# Reading a nanobody interface through its substitutions

The target is a Post-SET domain-containing protein from an Actinomycetes bacterium, possibly just one domain of it: MRERDRRVGENELLFREVNERVKEISDTFNFRMPQEDFICECGDESCTQRVRVSAEEYEQVRSRPTHFFVLPGHELPDVETVVRRLDRFFVVEKNEGEPAELAVAEDPRS

The starting binder is a 113-residue nanobody: QVQLVESGGGLVQPGRSLRLSCAASGYGSRILFAAWYRQAPGKQRELVASIVLDSYIAYADSVKGRFTISRDNGKNTVYLQMNSLKPEDTAVYYCNVRISSYWGQGTQVTVSS

The target site includes a helical face, where hydrophobic Leu14, Phe15, Val18, Val22, Ile25 and Phe29 lie among charged residues such as Arg21. Nearby strands contribute Glu36, Asp37, Phe38, Ile39, Arg50 and Arg52, while loops add Phe31, Met33, Glu45, Thr48 and Gln49. Numbering runs sequentially along each chain rather than following an antibody scheme.

Every structure and binding outcome here comes from computation, not measurement. Each variant is compared with the parent sequence, meaning the best design so far. The first parent has no reliably predicted position on the target.

## 1. Positions 33 and 98

Problem: What does F33W + R98K do, enlarging a ring in the binder's CDR1 and exchanging one positive residue for another in CDR3?

Solution: The variant ranks lower and is dropped. Neither it nor the parent docks convincingly, so there are no contacts to explain the difference.

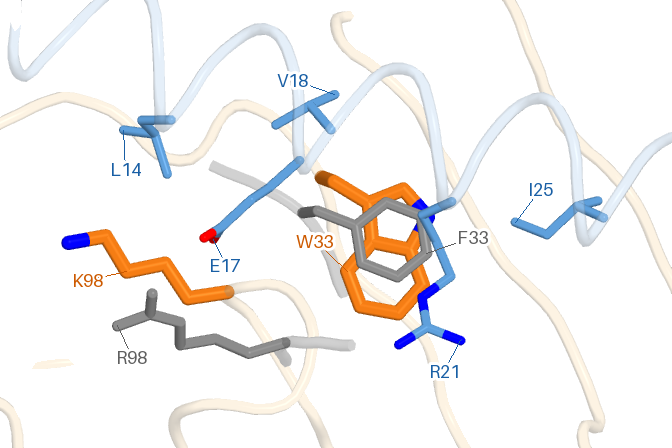
F33W + R98K near target Leu14, Val18, Arg21 and Ile25, with old side chains in gray, new ones in orange and target residues in blue. Dashes in these pictures mark polar contacts in a single prediction; only those that persist from model to model count as bonds in the text.

## 2. Positions 30 and 53

Problem: What follows from R30W + L53W, which puts tryptophans in CDR1 and CDR2?

Solution: The pair is predicted to be deleterious, and the parent stays. Tryptophan offers plenty of packing surface, but no dependable pose emerges to show where that surface would go.

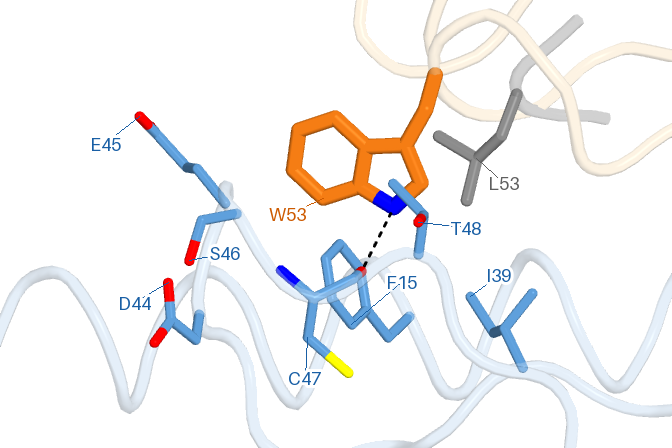
L53W with target Phe15, Ile39, Glu45 and Thr48.

## 3. Position 52

Problem: How does V52T fare in CDR2?

Solution: Computed binding goes down, so valine is kept. Threonine has a similar shape, with a hydroxyl replacing a methyl group. With both poses uncertain, the cause remains unclear.

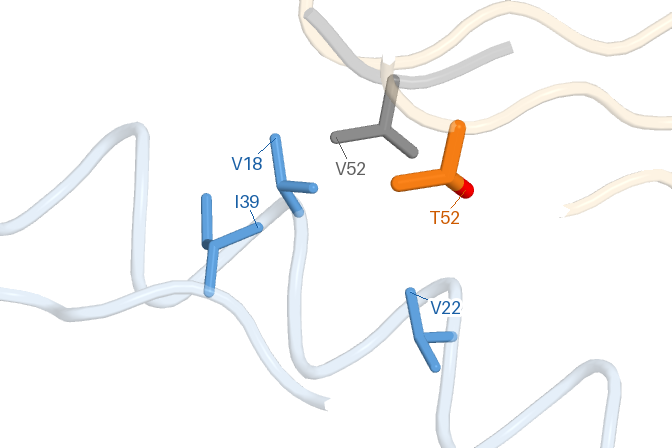
V52T with target Val18, Val22 and Ile39.

## 4. Position 98

Problem: What happens when R98N makes a CDR3 side chain shorter and neutral?

Solution: The variant is expected to be a stronger binder and becomes the parent sequence. A credible pose appears, with binder Asn98 resting against target Leu14. A compact, uncharged residue may suit this helix better than arginine, since the surface is partly hydrophobic and already carries the target's positive Arg21.

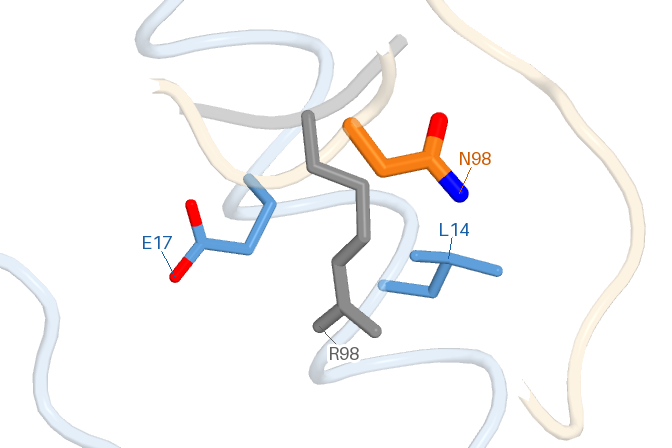
R98N with target Leu14 and Glu17.

## 5. Positions 33, 52 and 56

Problem: What is the effect of F33M + V52I + Y56L, which removes two rings and enlarges a valine?

Solution: The variant ranks lower and is set aside. In the parent, binder Phe33 lies against target Arg21 and Ile25, and binder Val52 meets target Val22. Binder Tyr56 packs against target Asp37 and Arg50, hydrogen bonding to the former's backbone and to the latter. Leucine's side chain cannot make such bonds, but the pose becomes uncertain, and any of the substitutions could be responsible.

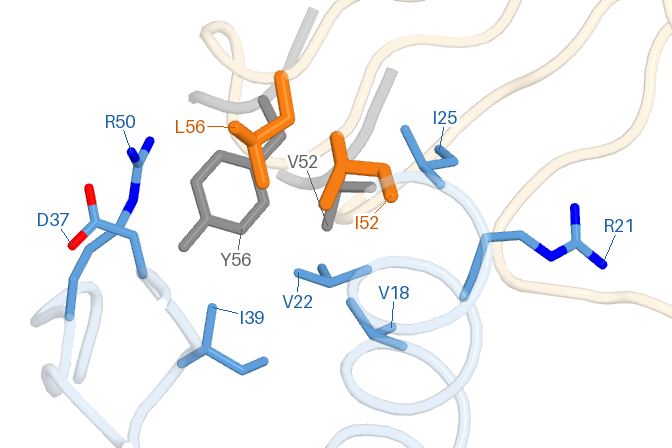
Y56L and V52I with target Val22, Asp37, Ile39 and Arg50.

## 6. Position 54

Problem: How does the design respond to D54F, an acid-to-aromatic swap in CDR2?

Solution: The substitution is predicted to be beneficial and is carried forward. Binder Asp54 has no consistent partner, and Phe54 only grazes target Arg50, but the pose shifts. Binder Ile57 gains packing against target Ile25 and a backbone hydrogen bond to target Asn30, while binder Asn98 bonds through its backbone to target Arg21. Binder Tyr56 stops packing against target Arg50. The benefit seems to come from reseating the nanobody.

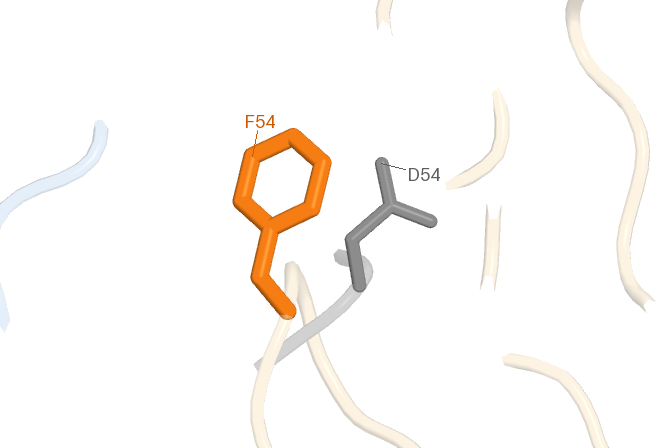
D54F, with no target residue near enough to draw.

## 7. Positions 50, 52 and 57

Problem: What comes of S50D + V52I + I57P, all in CDR2?

Solution: Computed binding goes down sharply, and the parent is retained. Its Ser50, Val52 and Ile57 face the hydrophobic patch of target Val22 and Ile25, whereas the variant has no trustworthy pose. Aspartate brings charge to that patch, and proline restricts the backbone and lacks an amide hydrogen. Either might disrupt the fit, as might the larger residue at 52.

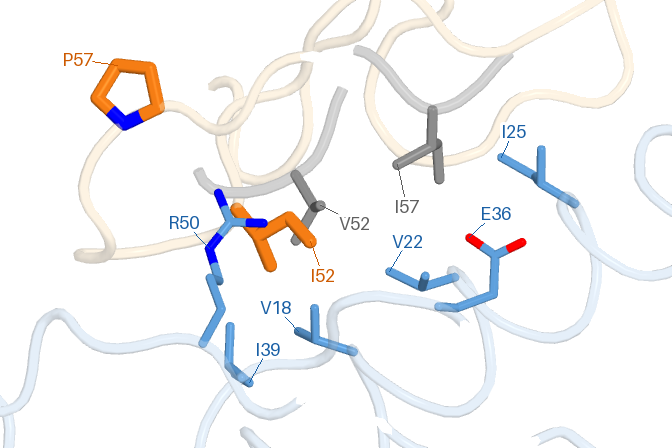
V52I and I57P with target Val22, Ile25 and Ile39.

## 8. Positions 33 and 55

Problem: How does F33L + S55G, spanning CDR1 and CDR2, compare?

Solution: The pair is predicted to be severely damaging and is discarded. The parent's Phe33 covers target Val18, Arg21 and Ile25, and its Ser55 hydrogen bonds to target Arg50. The variant gives up both the ring and the hydroxyl and no longer docks reliably. Their separate costs are unknown.

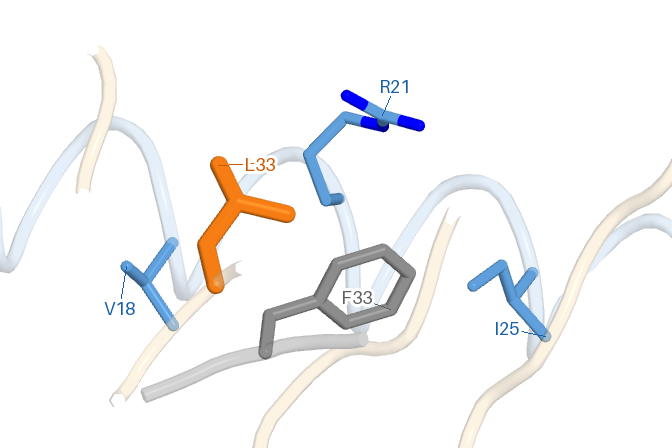
F33L with target Val18, Arg21 and Ile25.

## 9. Positions 53 and 56

Problem: What does L53I + Y56R do on the CDR2 loop?

Solution: The variant ranks higher and takes over as parent. Binder Ile53 packs against target Ile39 and Thr48, just as leucine does. Binder Tyr56 by now has no stable partner, whereas Arg56 reaches target Phe31 and forms a salt bridge with target Glu36. That charge pairing is a plausible contributor, though it is not tested alone.

Elsewhere, binder Arg30 gains a hydrogen bond to the backbone of target Glu45, and binder Phe54 settles against target Asp37. Binder Ile57 loses its contacts with target Ile25 and Asn30, and binder Phe33 leaves target Val18.

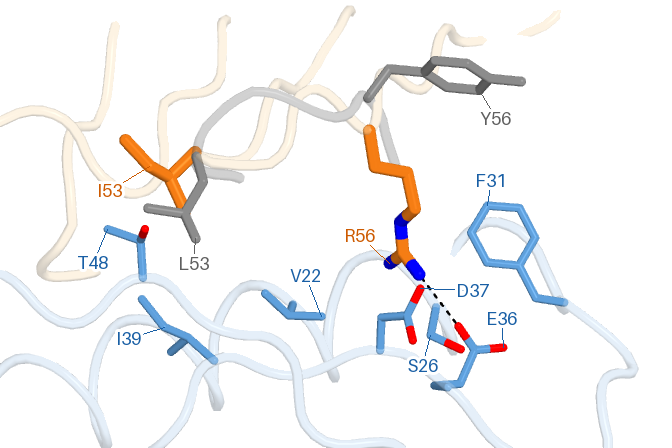
L53I + Y56R with target Phe31, Glu36, Asp37, Ile39 and Thr48.

## 10. Position 33

Problem: What does F33L do by itself?

Solution: The variant is expected to be a much weaker binder, so phenylalanine stays. Binder Leu33 still touches target Arg21 and Ile25, so the contacts alone do not explain the loss. A flat phenyl ring probably fits this surface better than a branched chain, and it may also interact favorably with the arginine's charge.

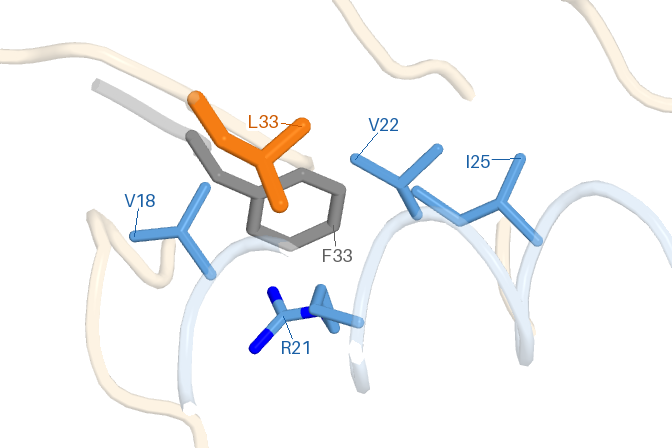
F33L with target Val18, Arg21, Val22 and Ile25.

## 11. Positions 30 and 33

Problem: What is the result of R30S + F33L in CDR1?

Solution: The variant ranks far lower and is not kept. Binder Ser30 loses arginine's bond to the target Glu45 backbone, and Leu33 meets target Val18 and Arg21 but misses Ile25. Binder Ile99 gains contact with target Val18 and Arg21, while binder Leu32 and Asn98 leave Val18 and binder Asn96 loses its bond to Arg21. F33L is already costly alone, so this says little about R30S.

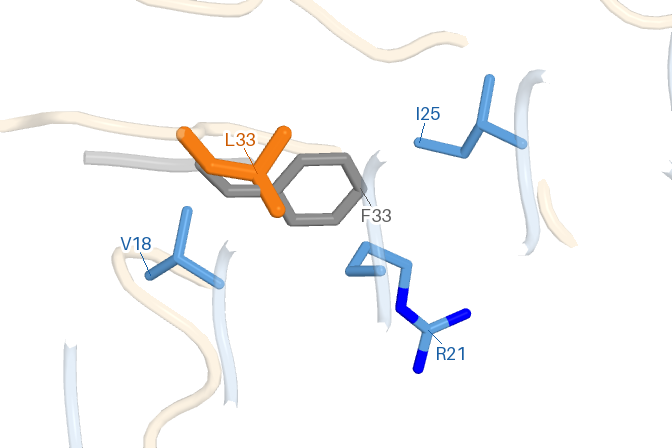
F33L with target Val18, Arg21 and Ile25.

## 12. Positions 52, 57 and 100

Problem: How does V52T + I57T + S100R fare, with two threonines in CDR2 and an arginine in CDR3?

Solution: The combination is predicted to be advantageous and becomes the parent sequence. The contacts offer no clear reason. Binder Thr52 touches target Val22 more lightly than valine does, and position 57 has no regular partner either way. Binder Ser100 packs against target Arg21, whereas Arg100 places a like charge beside it. V52T ranks lower alone in the starting sequence, so either context matters or its companions compensate.

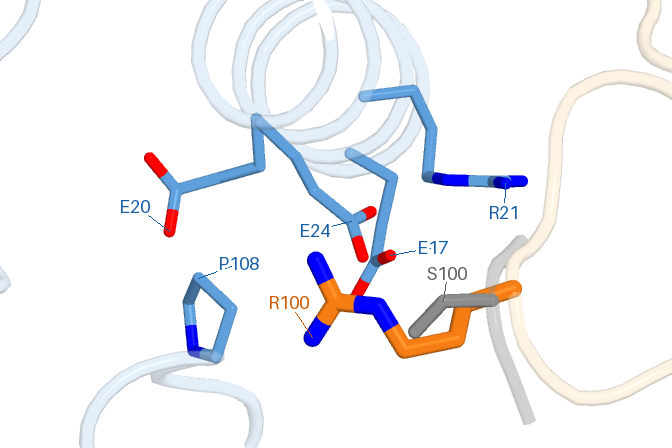
S100R with target Glu17, Glu20, Arg21 and Glu24.

## 13. Positions 33, 98 and 100

Problem: What happens with F33D + N98D + R100S, which adds two acids and removes a positive charge?

Solution: Computed binding goes down steeply, leaving the parent in place. Its Phe33 contacts target Arg21 and Ile25, and its Asn98 contacts target Val18. The variant removes the like charge next to target Arg21, yet has no convincing pose. Placing acids against a partly hydrophobic helix may cost more than any attraction returns.

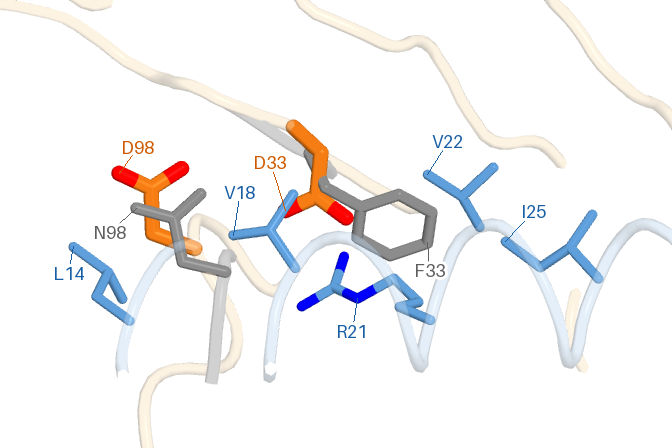
F33D and N98D with target Leu14, Val18, Arg21 and Ile25.

## 14. Positions 54, 56 and 98

Problem: What follows from F54D + R56K + N98Q, across CDR2 and CDR3?

Solution: The variant is expected to be a weaker binder and is dropped. Binder Phe54 now spans target Asp37, Phe38, Ile39, Gln49 and Arg50, and Asp54 trades that packing for a salt bridge to Arg50. Binder Arg56 pairs with target Glu36 and Asp37, whereas Lys56 lies against the like-charged target Arg50. Binder Gln98 only brushes the target helix. Gains elsewhere, including binder Ala60 against target Phe29, apparently do not compensate.

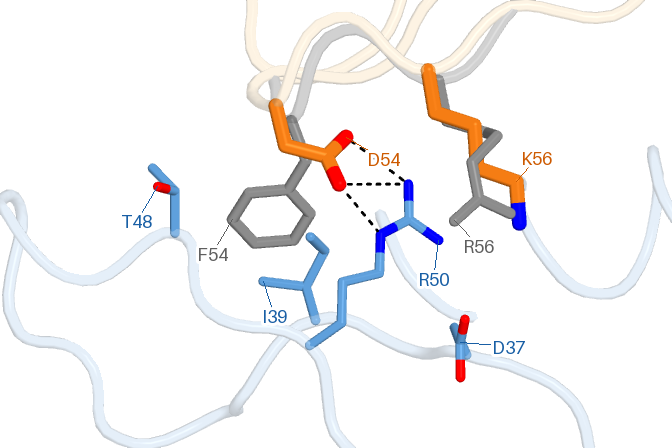
F54D and R56K with target Asp37, Ile39, Thr48 and Arg50, the old binder overlaid on the new pose.

## 15. Positions 33, 53 and 59

Problem: How does F33Y + I53L + Y59V, in CDR1 and CDR2, compare?

Solution: The set is predicted to be strongly deleterious, and the parent stands. Binder Tyr33 contacts target Val18 and Arg21 but not Ile25, Leu53 keeps target Ile39 but loses Thr48, and Val59 loses a faint contact with target Phe29. In the binder's framework, Tyr37 loses its hydrogen bond to target Arg21, and Leu47 leaves target Ile25 and Phe29. These losses may outweigh new bonds from binder Tyr27 to target Arg7 and Glu45.

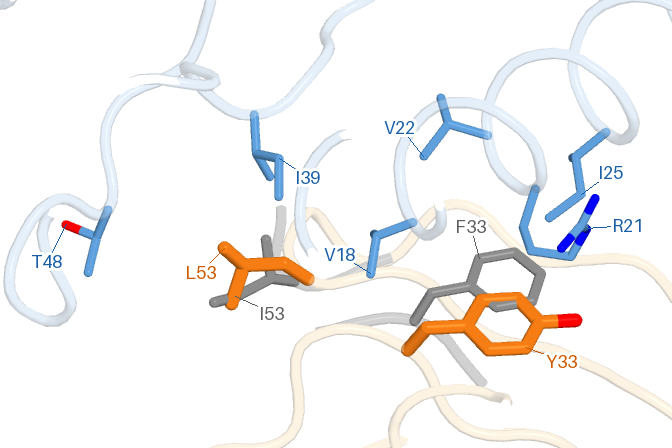
F33Y and I53L with target Val18, Arg21, Ile25, Ile39 and Thr48.

## 16. Positions 54, 98 and 99

Problem: What does F54M + N98K + I99V do to the CDR2 and CDR3 contacts?

Solution: The variant ranks much lower and is discarded, with no dependable pose. It alters binder Phe54 on the target strands, Asn98 against target Val18 and Ile99 against target Leu14. A missing ring, a restored positive charge and a shorter hydrophobic side chain could each contribute.

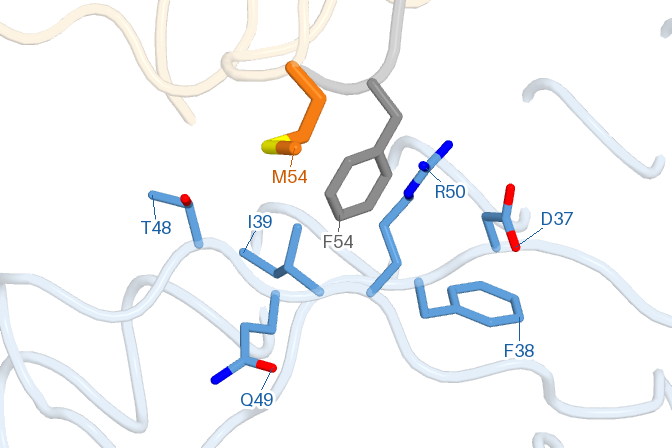
F54M with target Asp37, Phe38, Ile39, Gln49 and Arg50.

## 17. Positions 33, 50 and 59

Problem: What comes of F33I + S50F + Y59R, which removes two rings and adds another?

Solution: Computed binding goes down, and the parent is kept. Binder Ile33 meets target Val18, Arg21 and Val22 but loses Ile25. Binder Phe50 adds target Val22 to serine's contact with Ile25, and position 59 still just skims target Phe29. Meanwhile, binder Leu32 leaves target Leu14, and binder Ile53 leaves target Ile39. Extra packing in one place may come at the expense of fit elsewhere.

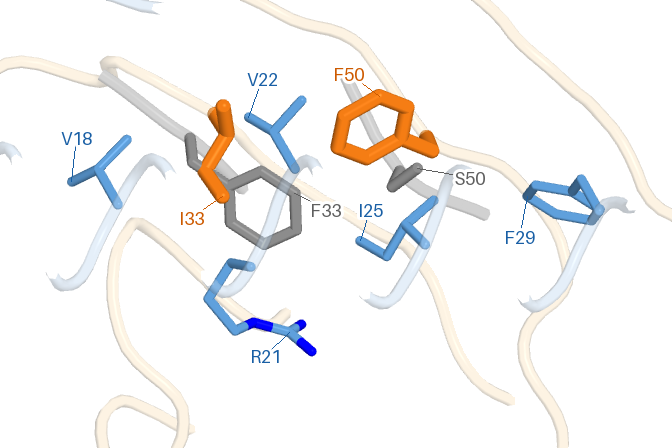
F33I and S50F with target Val18, Arg21, Val22, Ile25 and Phe29.

## 18. Position 54

Problem: What is the effect of F54I alone?

Solution: It is predicted to be highly damaging, so phenylalanine remains. Binder Ile54 keeps only target Arg50, losing Asp37, Phe38, Ile39 and Gln49. Binder Ile53 also loses target Ile39, and binder Arg56 loses target Met33, although binder Ala60 gains target Phe29. Hydrophobicity alone seems insufficient: the broad ring probably covers the strand and steadies its neighbors.

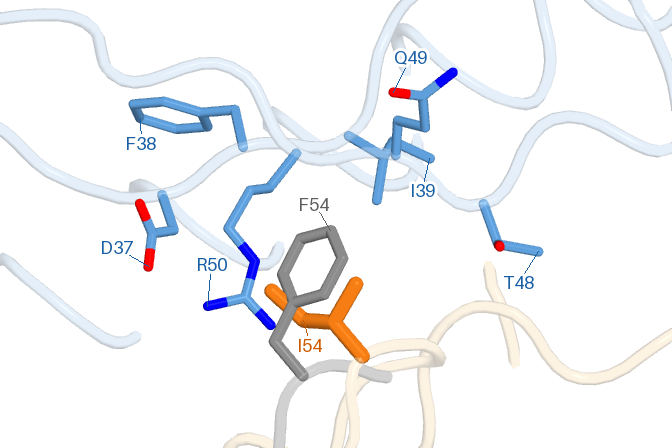
F54I with target Asp37, Phe38, Ile39, Gln49 and Arg50.

## 19. Position 33

Problem: How does F33D fare on its own?

Solution: The variant is expected to be a far weaker binder and is not adopted. Binder Asp33 forms a salt bridge with target Arg21 and touches Val18, but loses Ile25. Binder Phe54 also loses target Gln49, and binder Asn98 loses target Val18. The charge pair probably cannot repay the lost ring and the cost of drawing an acid out of water.

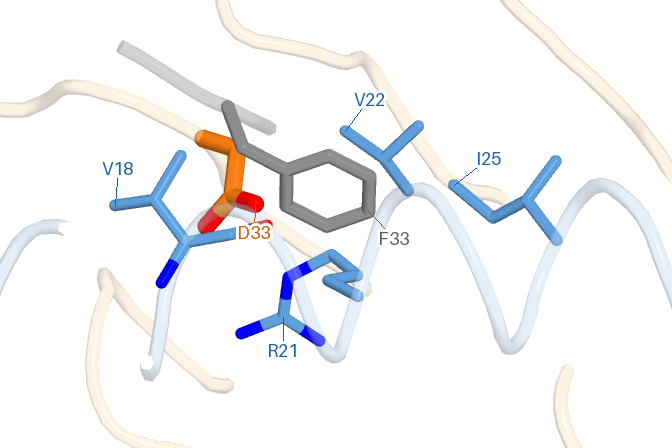
F33D with target Val18, Arg21, Val22 and Ile25.

## The resulting design

The best design is variant 12, which carries V52T + L53I + D54F + Y56R + I57T + R98N + S100R. It ranks far higher than the start, and its interface is predicted with confidence.

Its sequence is: QVQLVESGGGLVQPGRSLRLSCAASGYGSRILFAAWYRQAPGKQRELVASITIFSRTAYADSVKGRFTISRDNGKNTVYLQMNSLKPEDTAVYYCNVNIRSYWGQGTQVTVSS

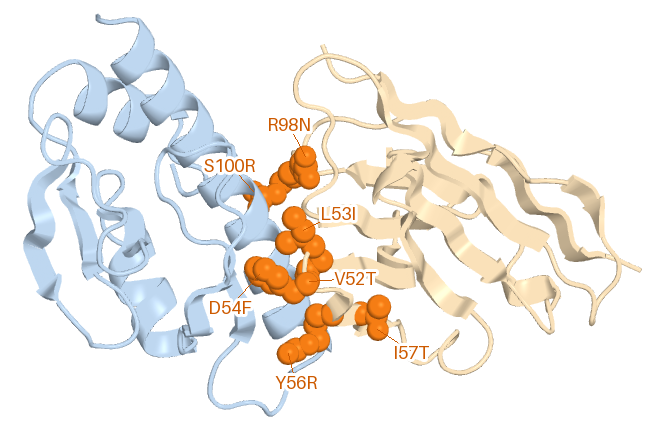
The whole final complex, with the target in pale blue, the binder in pale orange and side chains that differ from the start as orange spheres.

## What this target wants

The predictions favor phenylalanine at two binder positions: 33, against target Arg21 and Ile25, and 54, across target Asp37, Phe38, Ile39, Gln49 and Arg50. Single substitutions at either carry large computed penalties. They also favor small, neutral Asn98 over arginine beside target Val18. Binder Arg56 appears well matched to target Glu36 and Asp37 despite nearby Arg52, though it is never tested alone.

Hydrophobic support in the model comes from binder Leu32 against target Leu14, Phe15, Val18 and Ile39, and from binder Ile53 against target Ile39 and Thr48. Binder Ile99 meets target Leu14, while binder Leu47 and Ala58 cover target Phe29. Binder Tyr37 and Asn96 supply neutral hydrogen-bonding partners for target Arg21. The individual value of binder Thr52, Thr57 and Arg100 remains unresolved.

The predictions argue against replacing either phenylalanine with a branched aliphatic residue, and against trading its packing for a salt bridge. Even beside the target's arginines, they favor a well-fitting ring over an opposite charge.